Target, an archaeal TIGR00270 family protein: MQIIKKITRHLYLIHMRCEVCGNDFPKLIRAEIEGAELMVCPECAKLGKTLRDLPEPASSTHVMKRVSAPRIEEPPELIEDFGTEVKRARERLGLTREELAKKIFEKESLLVRIENNAFEPEEKIIRKLEKVLGIKLTK

Starting nanobody, with both chains numbered sequentially: QVQLQESGGGLVQPGGSLRLSCAASGTTVGDYPMGWYRQAPGKERELVASILVDGDTKYAESVEGRFTISRDNVKNTLYLQMNSLKPEDTAMYYCRDYPYDSWGQGTQVTVSS

Predicted starting complex, target first:
Amino acid sequence: MQIIKKITRHLYLIHMRCEVCGNDFPKLIRAEIEGAELMVCPECAKLGKTLRDLPEPASSTHVMKRVSAPRIEEPPELIEDFGTEVKRARERLGLTREELAKKIFEKESLLVRIENNAFEPEEKIIRKLEKVLGIKLTK
Amino acid sequence: QVQLQESGGGLVQPGGSLRLSCAASGTTVGDYPMGWYRQAPGKERELVASILVDGDTKYAESVEGRFTISRDNVKNTLYLQMNSLKPEDTAMYYCRDYPYDSWGQGTQVTVSS
Repeated sequence: MQIIKKITRHLYLIHMRCEVCGNDFPKLIRAEIEGAELMVCPECAKLGKTLRDLPEPASSTHVMKRVSAPRIEEPPELIEDFGTEVKRARERLGLTREELAKKIFEKESLLVRIENNAFEPEEKIIRKLEKVLGIKLTK
Repeated sequence: QVQLQESGGGLVQPGGSLRLSCAASGTTVGDYPMGWYRQAPGKERELVASILVDGDTKYAESVEGRFTISRDNVKNTLYLQMNSLKPEDTAMYYCRDYPYDSWGQGTQVTVSS
């Protein structure tokens, strides 16, 4: 099966992979290493020069910065017609939209838009739907 | 591989009771929503009862108050307790495992005098 990449817009909020060592970290630092601008962990940042980055004021020795496209795995794309699959799975389990919306802590109106393919939910909502319904919504 | 084995069906008089079992392998009963479905001759399969991961249950209107779905995560088994059986409950009963859309082999329930 060929996976068709469909990316509208994604935020990578959990972990990012250091471009030098390959380990996962909650945040990375932008550094210049061997003439390349990379997102790296603090340990690997010692191999080059740390570039100034002013995303947030609170900093510590464990704070890492992120800049561009990290090397960590992108979240899988949503399947085509994800809303249809949500509706089908919900109906197969005998759930109303109101009941499902309560289980994912969202308004029923949002679920209506999701089921009609009129709104692409955030990754957190996708994971809740997958868990409650026992389905996979990503490729 | 997910495998589902239904058992517990049989011939019973109206008003009687049966307990169906669905032994699962290749999946863990408590990790996914599961359900019981039935199909009478000449009819489409219909939902009888479902149980969600959080333990909430849903029932078809025709069986609510008479049937109880439950699970035993230690035995990895789904159950359907059927009380006050009626002739219209006569059907082949199947358990279903989401997300794999797997069907068990089914167990026949026949309610007749």

All structures and binding effects here are model predictions, and experiments might tell a different story.

## Design 1: D54Q, D56W, K58H

With D54Q, D56W and K58H in the nanobody's CDR2, predicted affinity fell sharply. D54 and D56 had formed salt bridges with target K103, while K58 had paired with target E99 and rested against G94 and L95. The variant could not be placed reliably, plausibly because it had lost those complementary charges. The starting sequence remained the template, the best design so far.

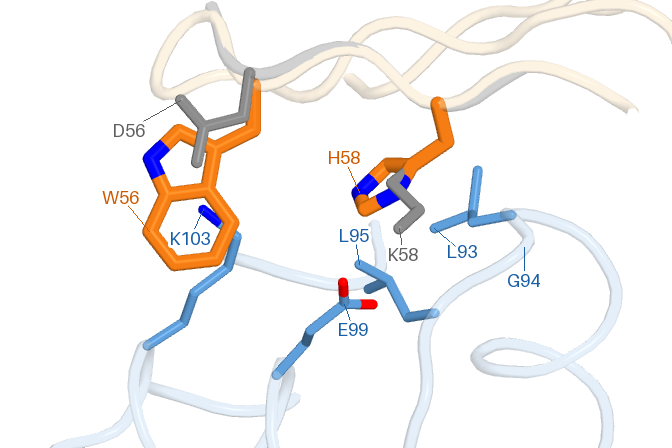
K58H and D56W overlaid on the earlier pose near target E99 and K103, with old side chains gray, new ones orange and target residues blue. In every panel, a dashed line is a polar contact in that particular model; a bond that most other predictions lack is treated as absent in the text.

## Design 2: P33V

The CDR1 edit P33V made predicted binding much weaker. The proline had nestled against target L93, L133 and G134, and valine left the binding position uncertain. Both are small and nonpolar, so the ring's shape or rigidity may have mattered in this setting.

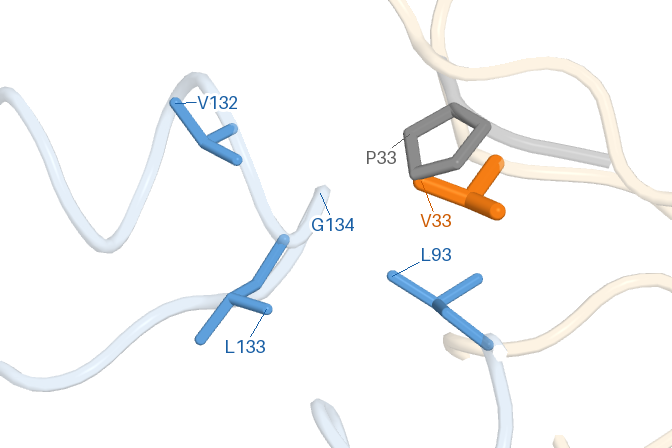
P33V beside target L93, L133 and G134.

## Design 3: Y32K, Y98F, P99A

Combining Y32K in CDR1 with Y98F and P99A in CDR3 weakened the modelled interaction. F98 kept the tyrosine's contacts with target R92 and L93, and A99 sat closer against target G134. However, K32 lost the tyrosine's faint touch on G134, and nanobody S50 stopped packing against L93. No single edit could be blamed, and none was kept.

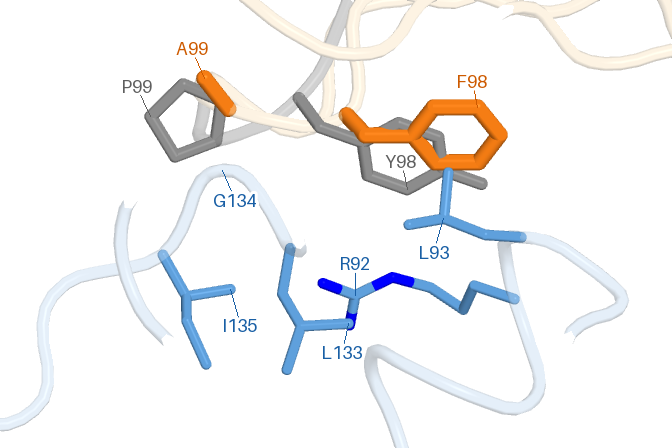
Y98F and P99A near target R92, L93 and G134.

## Design 4: D54E

Predicted affinity fell with D54E in CDR2. Glutamate preserved the salt bridge to target K103, so the contacts did not explain the drop. A longer, more flexible side chain may cost more to hold in place.

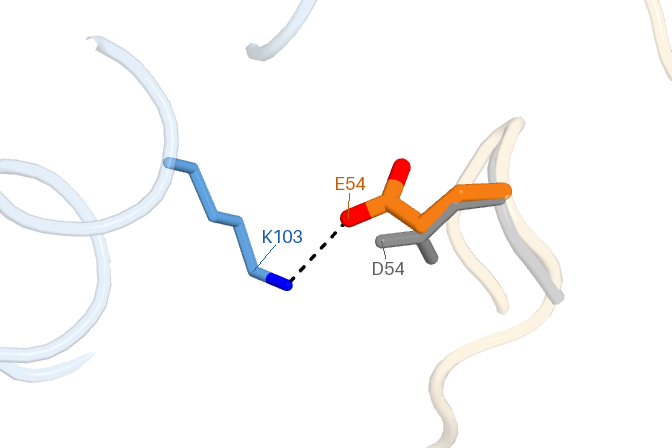
D54E beside target K103, with the old binder overlaid on the new pose.

## Design 5: S50P

S50P, also in CDR2, gave weaker predicted binding. The serine had lain against target L93 and hydrogen bonded to its backbone. Proline cannot donate a hydrogen bond and can distort a strand, either of which might explain why no dependable pose emerged.

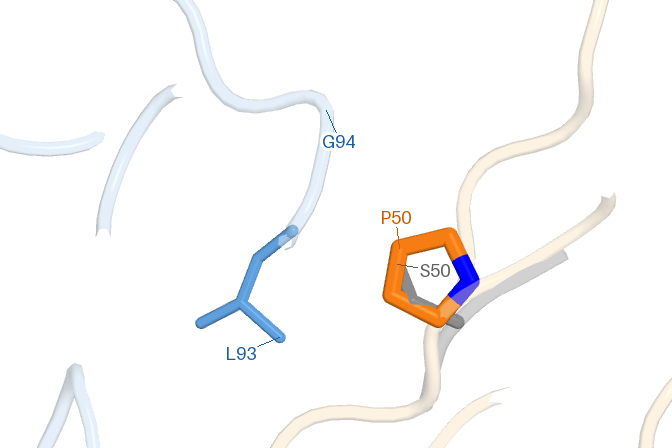
S50P overlaid on the earlier pose near target L93 and G94.

## Design 6: Y98P

With Y98P in CDR3, predicted affinity rose. The tyrosine had pressed against target R92 and L93, whereas proline only grazed those residues, along with L133 and G134. Lighter contact is no obvious reason for a gain, but proline may have stiffened the loop in a useful shape. This design became the template.

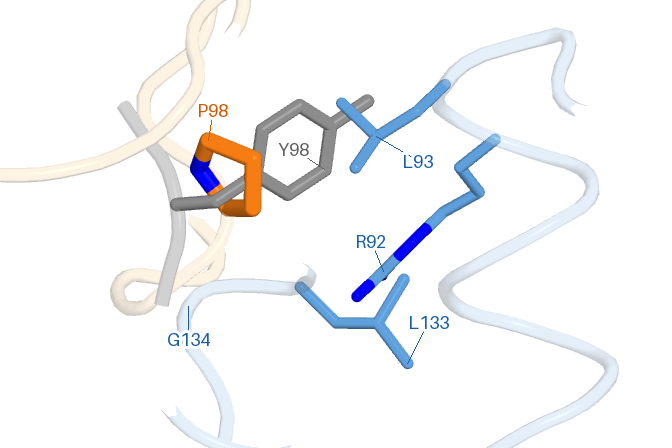
Y98P among target R92, L93, L133 and G134.

## Design 7: L52F

The CDR2 edit L52F left predicted binding about the same. Like leucine, phenylalanine leaned on target L93, L95 and K103. The nanobody shifted, bringing its framework L47 against L93 and its K58 against target E99, while K58 lost its packing on G94. These changes apparently balanced out, and the template kept leucine.

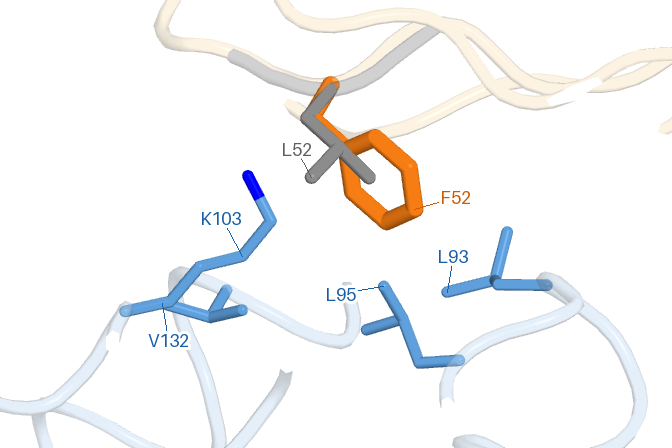
L52F near target L93, L95 and K103, with the old binder overlaid on the new pose.

## Design 8: P99L

The modelled interaction was essentially unchanged by P99L in CDR3. Both residues merely brushed target G134, so the larger hydrophobic side chain seemed to find nothing more to grip. Proline stayed.

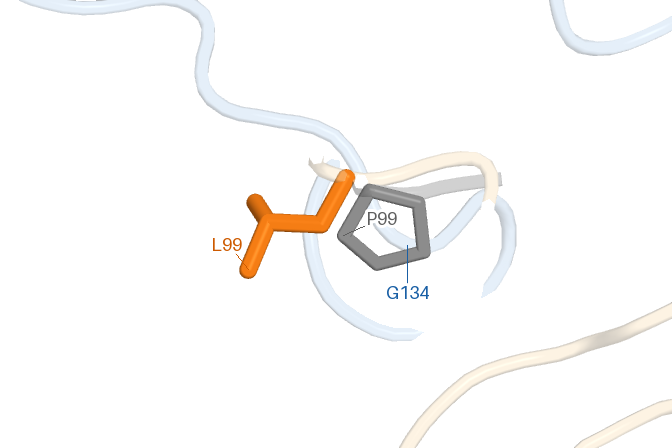
P99L beside target G134.

## Design 9: T28S, P98Y, P99W

T28S in CDR1, joined by P98Y and P99W in CDR3, lowered predicted affinity greatly. T28 had made no lasting contact, and the prolines had sat lightly on the target around G134. The variant's placement was uncertain. Swapping both prolines for bulky aromatics may have loosened or crowded CDR3, though the effects could not be separated.

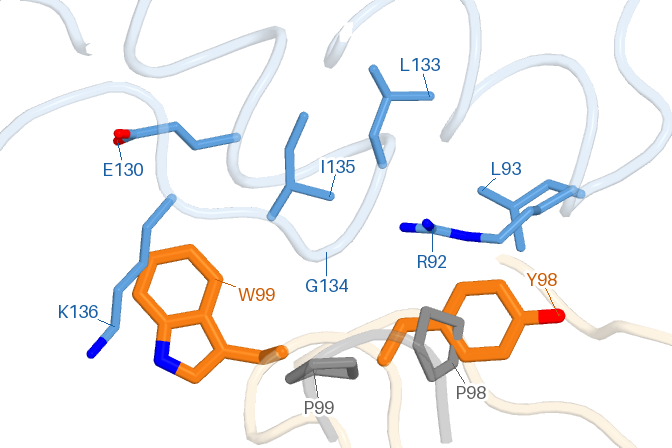
P98Y and P99W near target R92, L93, G134 and I135.

## Design 10: P33V

P33V was tried again, now on the template carrying Y98P, and predicted binding was far weaker. Once more, replacing the ring that met target L93, L133 and G134 left no trustworthy pose. The altered CDR3 was evidently not enough to accommodate valine.

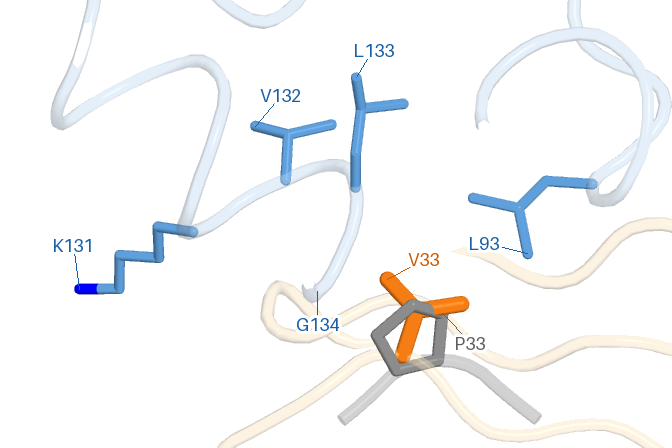
P33V near target L93, K131, V132, L133 and G134.

## Design 11: P33Q, V53G, P98I

P33Q, V53G and P98I, one edit in each CDR, made the modelled interaction much weaker. P33 and P98 had both bordered target L93, L133 and G134, and V53 had skimmed target K131. The new arrangement was too uncertain to read. Polar glutamine may have suited that greasy patch poorly, and all three edits could have made the loops floppier.

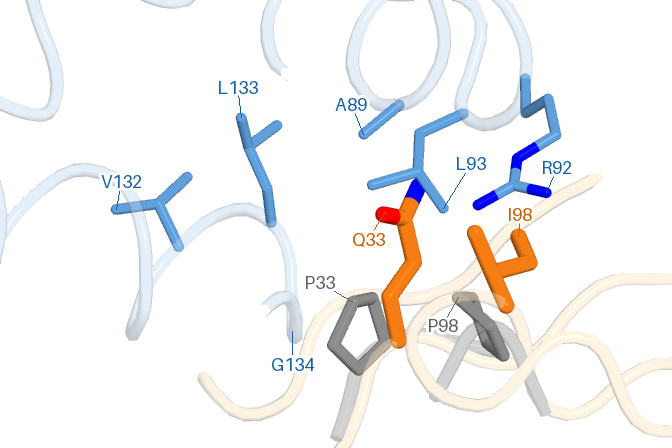
P33Q and P98I overlaid on the earlier pose near target L93, L133 and G134.

## Design 12: Y32H, S50D, K58R

Predicted affinity fell steeply with Y32H in CDR1 plus S50D and K58R in CDR2. Y32 had only grazed target G134, but S50 had bonded to the backbone of target L93, and K58 had paired with target E99. No reliable complex was found. Arginine retains lysine's charge, so an acid beside hydrophobic L93 was the likelier suspect, though it was not tested alone.

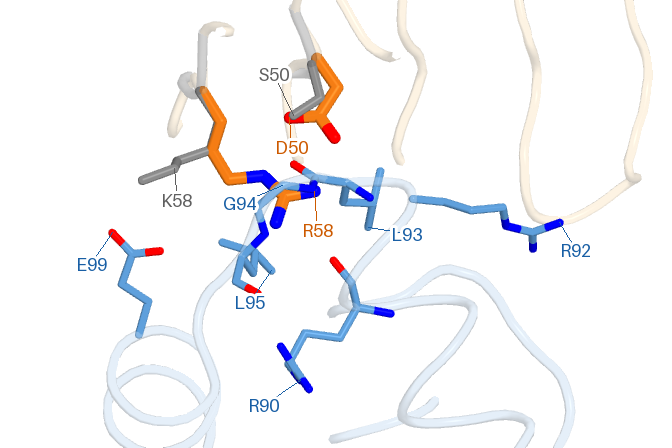
K58R and S50D overlaid on the earlier pose near target L93, G94 and E99.

## Design 13: Y32K

On its own, Y32K in CDR1 strengthened predicted binding. Lysine touched target G134 as faintly as tyrosine had, so the benefit was probably indirect. Nanobody L47 now met target L93, P98 settled against G134, and Y100 against target R92. Nanobody R96 also no longer sat close to R92, which may have eased repulsion between their positive charges. The edit joined Y98P in the template, despite having been part of the weaker combination in design 3.

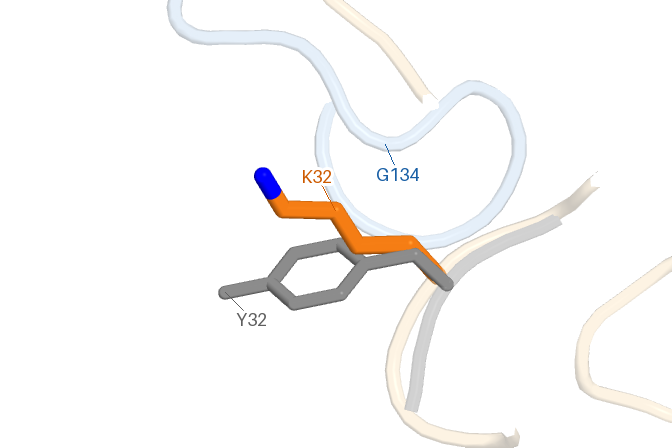
Y32K beside target G134.

## Design 14: S50I, D56W, Y100D

With S50I and D56W in CDR2 and Y100D in CDR3, the modelled interaction got weaker. I50 touched target L93 and L95 but lacked serine's hydrogen bond. W56 spread over target L95, E99 and K103 at the cost of a salt bridge, and D100 gave up the tyrosine's contact with target R92.

The nanobody also shifted. Its K58 gained packing on E99 and a hydrogen bond to the target G94 backbone, but L47 left L93, L52 left L93 and L95, and R96 returned close to R92. The losses seemingly outweighed the gains, and the template stood.

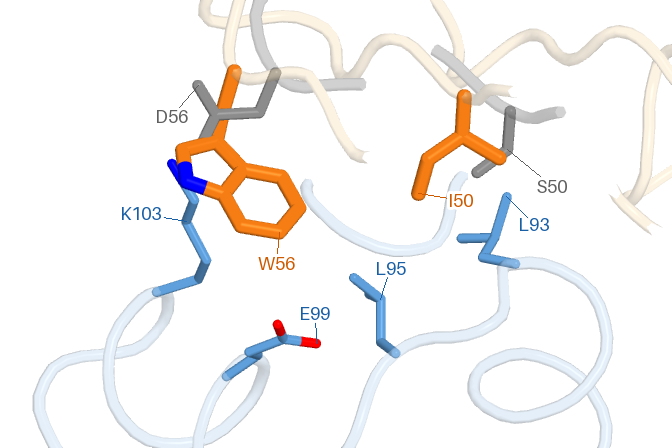
D56W and S50I near target L93, L95, E99 and K103.

## Design 15: P33V, L52F, V53M

P33V in CDR1, together with L52F and V53M in CDR2, raised predicted affinity. V33 lay against target V132 and L133 and formed a backbone-to-backbone hydrogen bond with target K131. Unlike proline, valine has a backbone NH to donate, which may have enabled that bond. F52 kept leucine's partners and added V132, while M53 went from valine's faint touch on K131 to packing against K131 and V132.

Elsewhere, nanobody K32 met K131, P99 reached target I135, and K58 bonded to the target G94 backbone. In exchange, framework Y37 lost its hydrogen bond to the target R92 backbone, and S50 let go of L93.

P33V alone had twice cut predicted affinity, and L52F alone had been neutral. The gain may therefore have depended on the combination, on V53M or on the K32 now present. All three edits were kept.

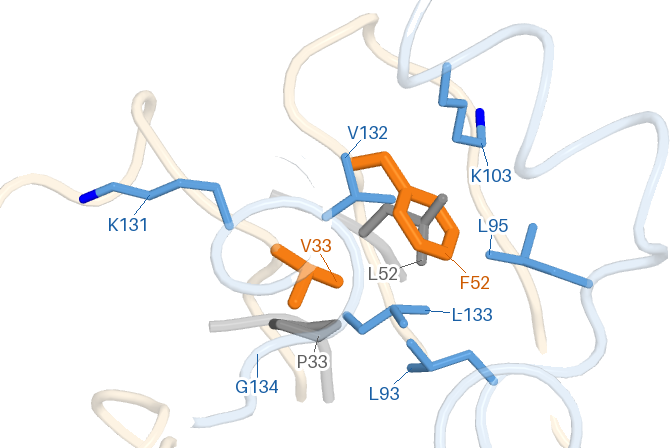
P33V and L52F near target L93, L95, K131, V132 and L133.

## What this target wants

The best design carried Y32K, P33V, L52F, V53M and Y98P. It had a confidently modelled interface and far stronger predicted binding than the starting nanobody.

Final sequence: QVQLQESGGGLVQPGGSLRLSCAASGTTVGDKVMGWYRQAPGKERELVASIFMDGDTKYAESVEGRFTISRDNVKNTLYLQMNSLKPEDTAMYYCRDPPYDSWGQGTQVTVSS

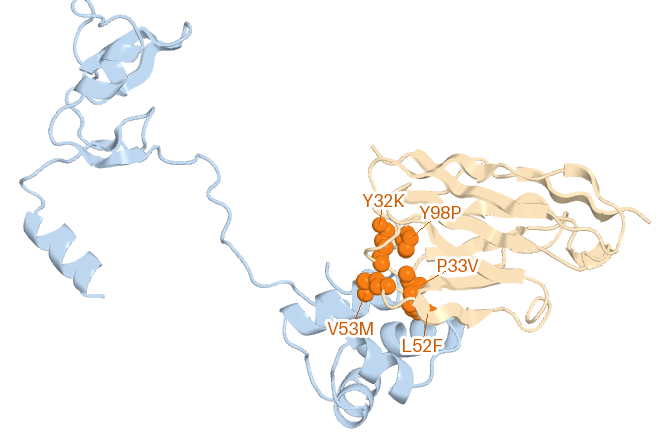
The final complex, with the target pale blue, the nanobody pale orange and its changed side chains as orange spheres.

The predictions favor nonpolar cover for target L93, L95, V132 and L133, bordered by complementary charges. Nanobody V33, F52 and M53 supplied that cover as a set, with K32 against target K131 and the V33 backbone bonded to it. Without those neighbors, proline was preferred at 33.

They also favor acids at nanobody 54 and 56 facing target K103, with aspartate over glutamate at 54, and lysine at 58 facing target E99. In CDR3, compact prolines at 98 and 99 suited target G134 to K136, although leucine was tolerated at 99 in an earlier template.

The modelled results argue against stripping the CDR2 charges, putting large aromatics at both 98 and 99, or replacing S50 with proline. Designs with aspartate or isoleucine at 50 also fared worse, though each carried other edits.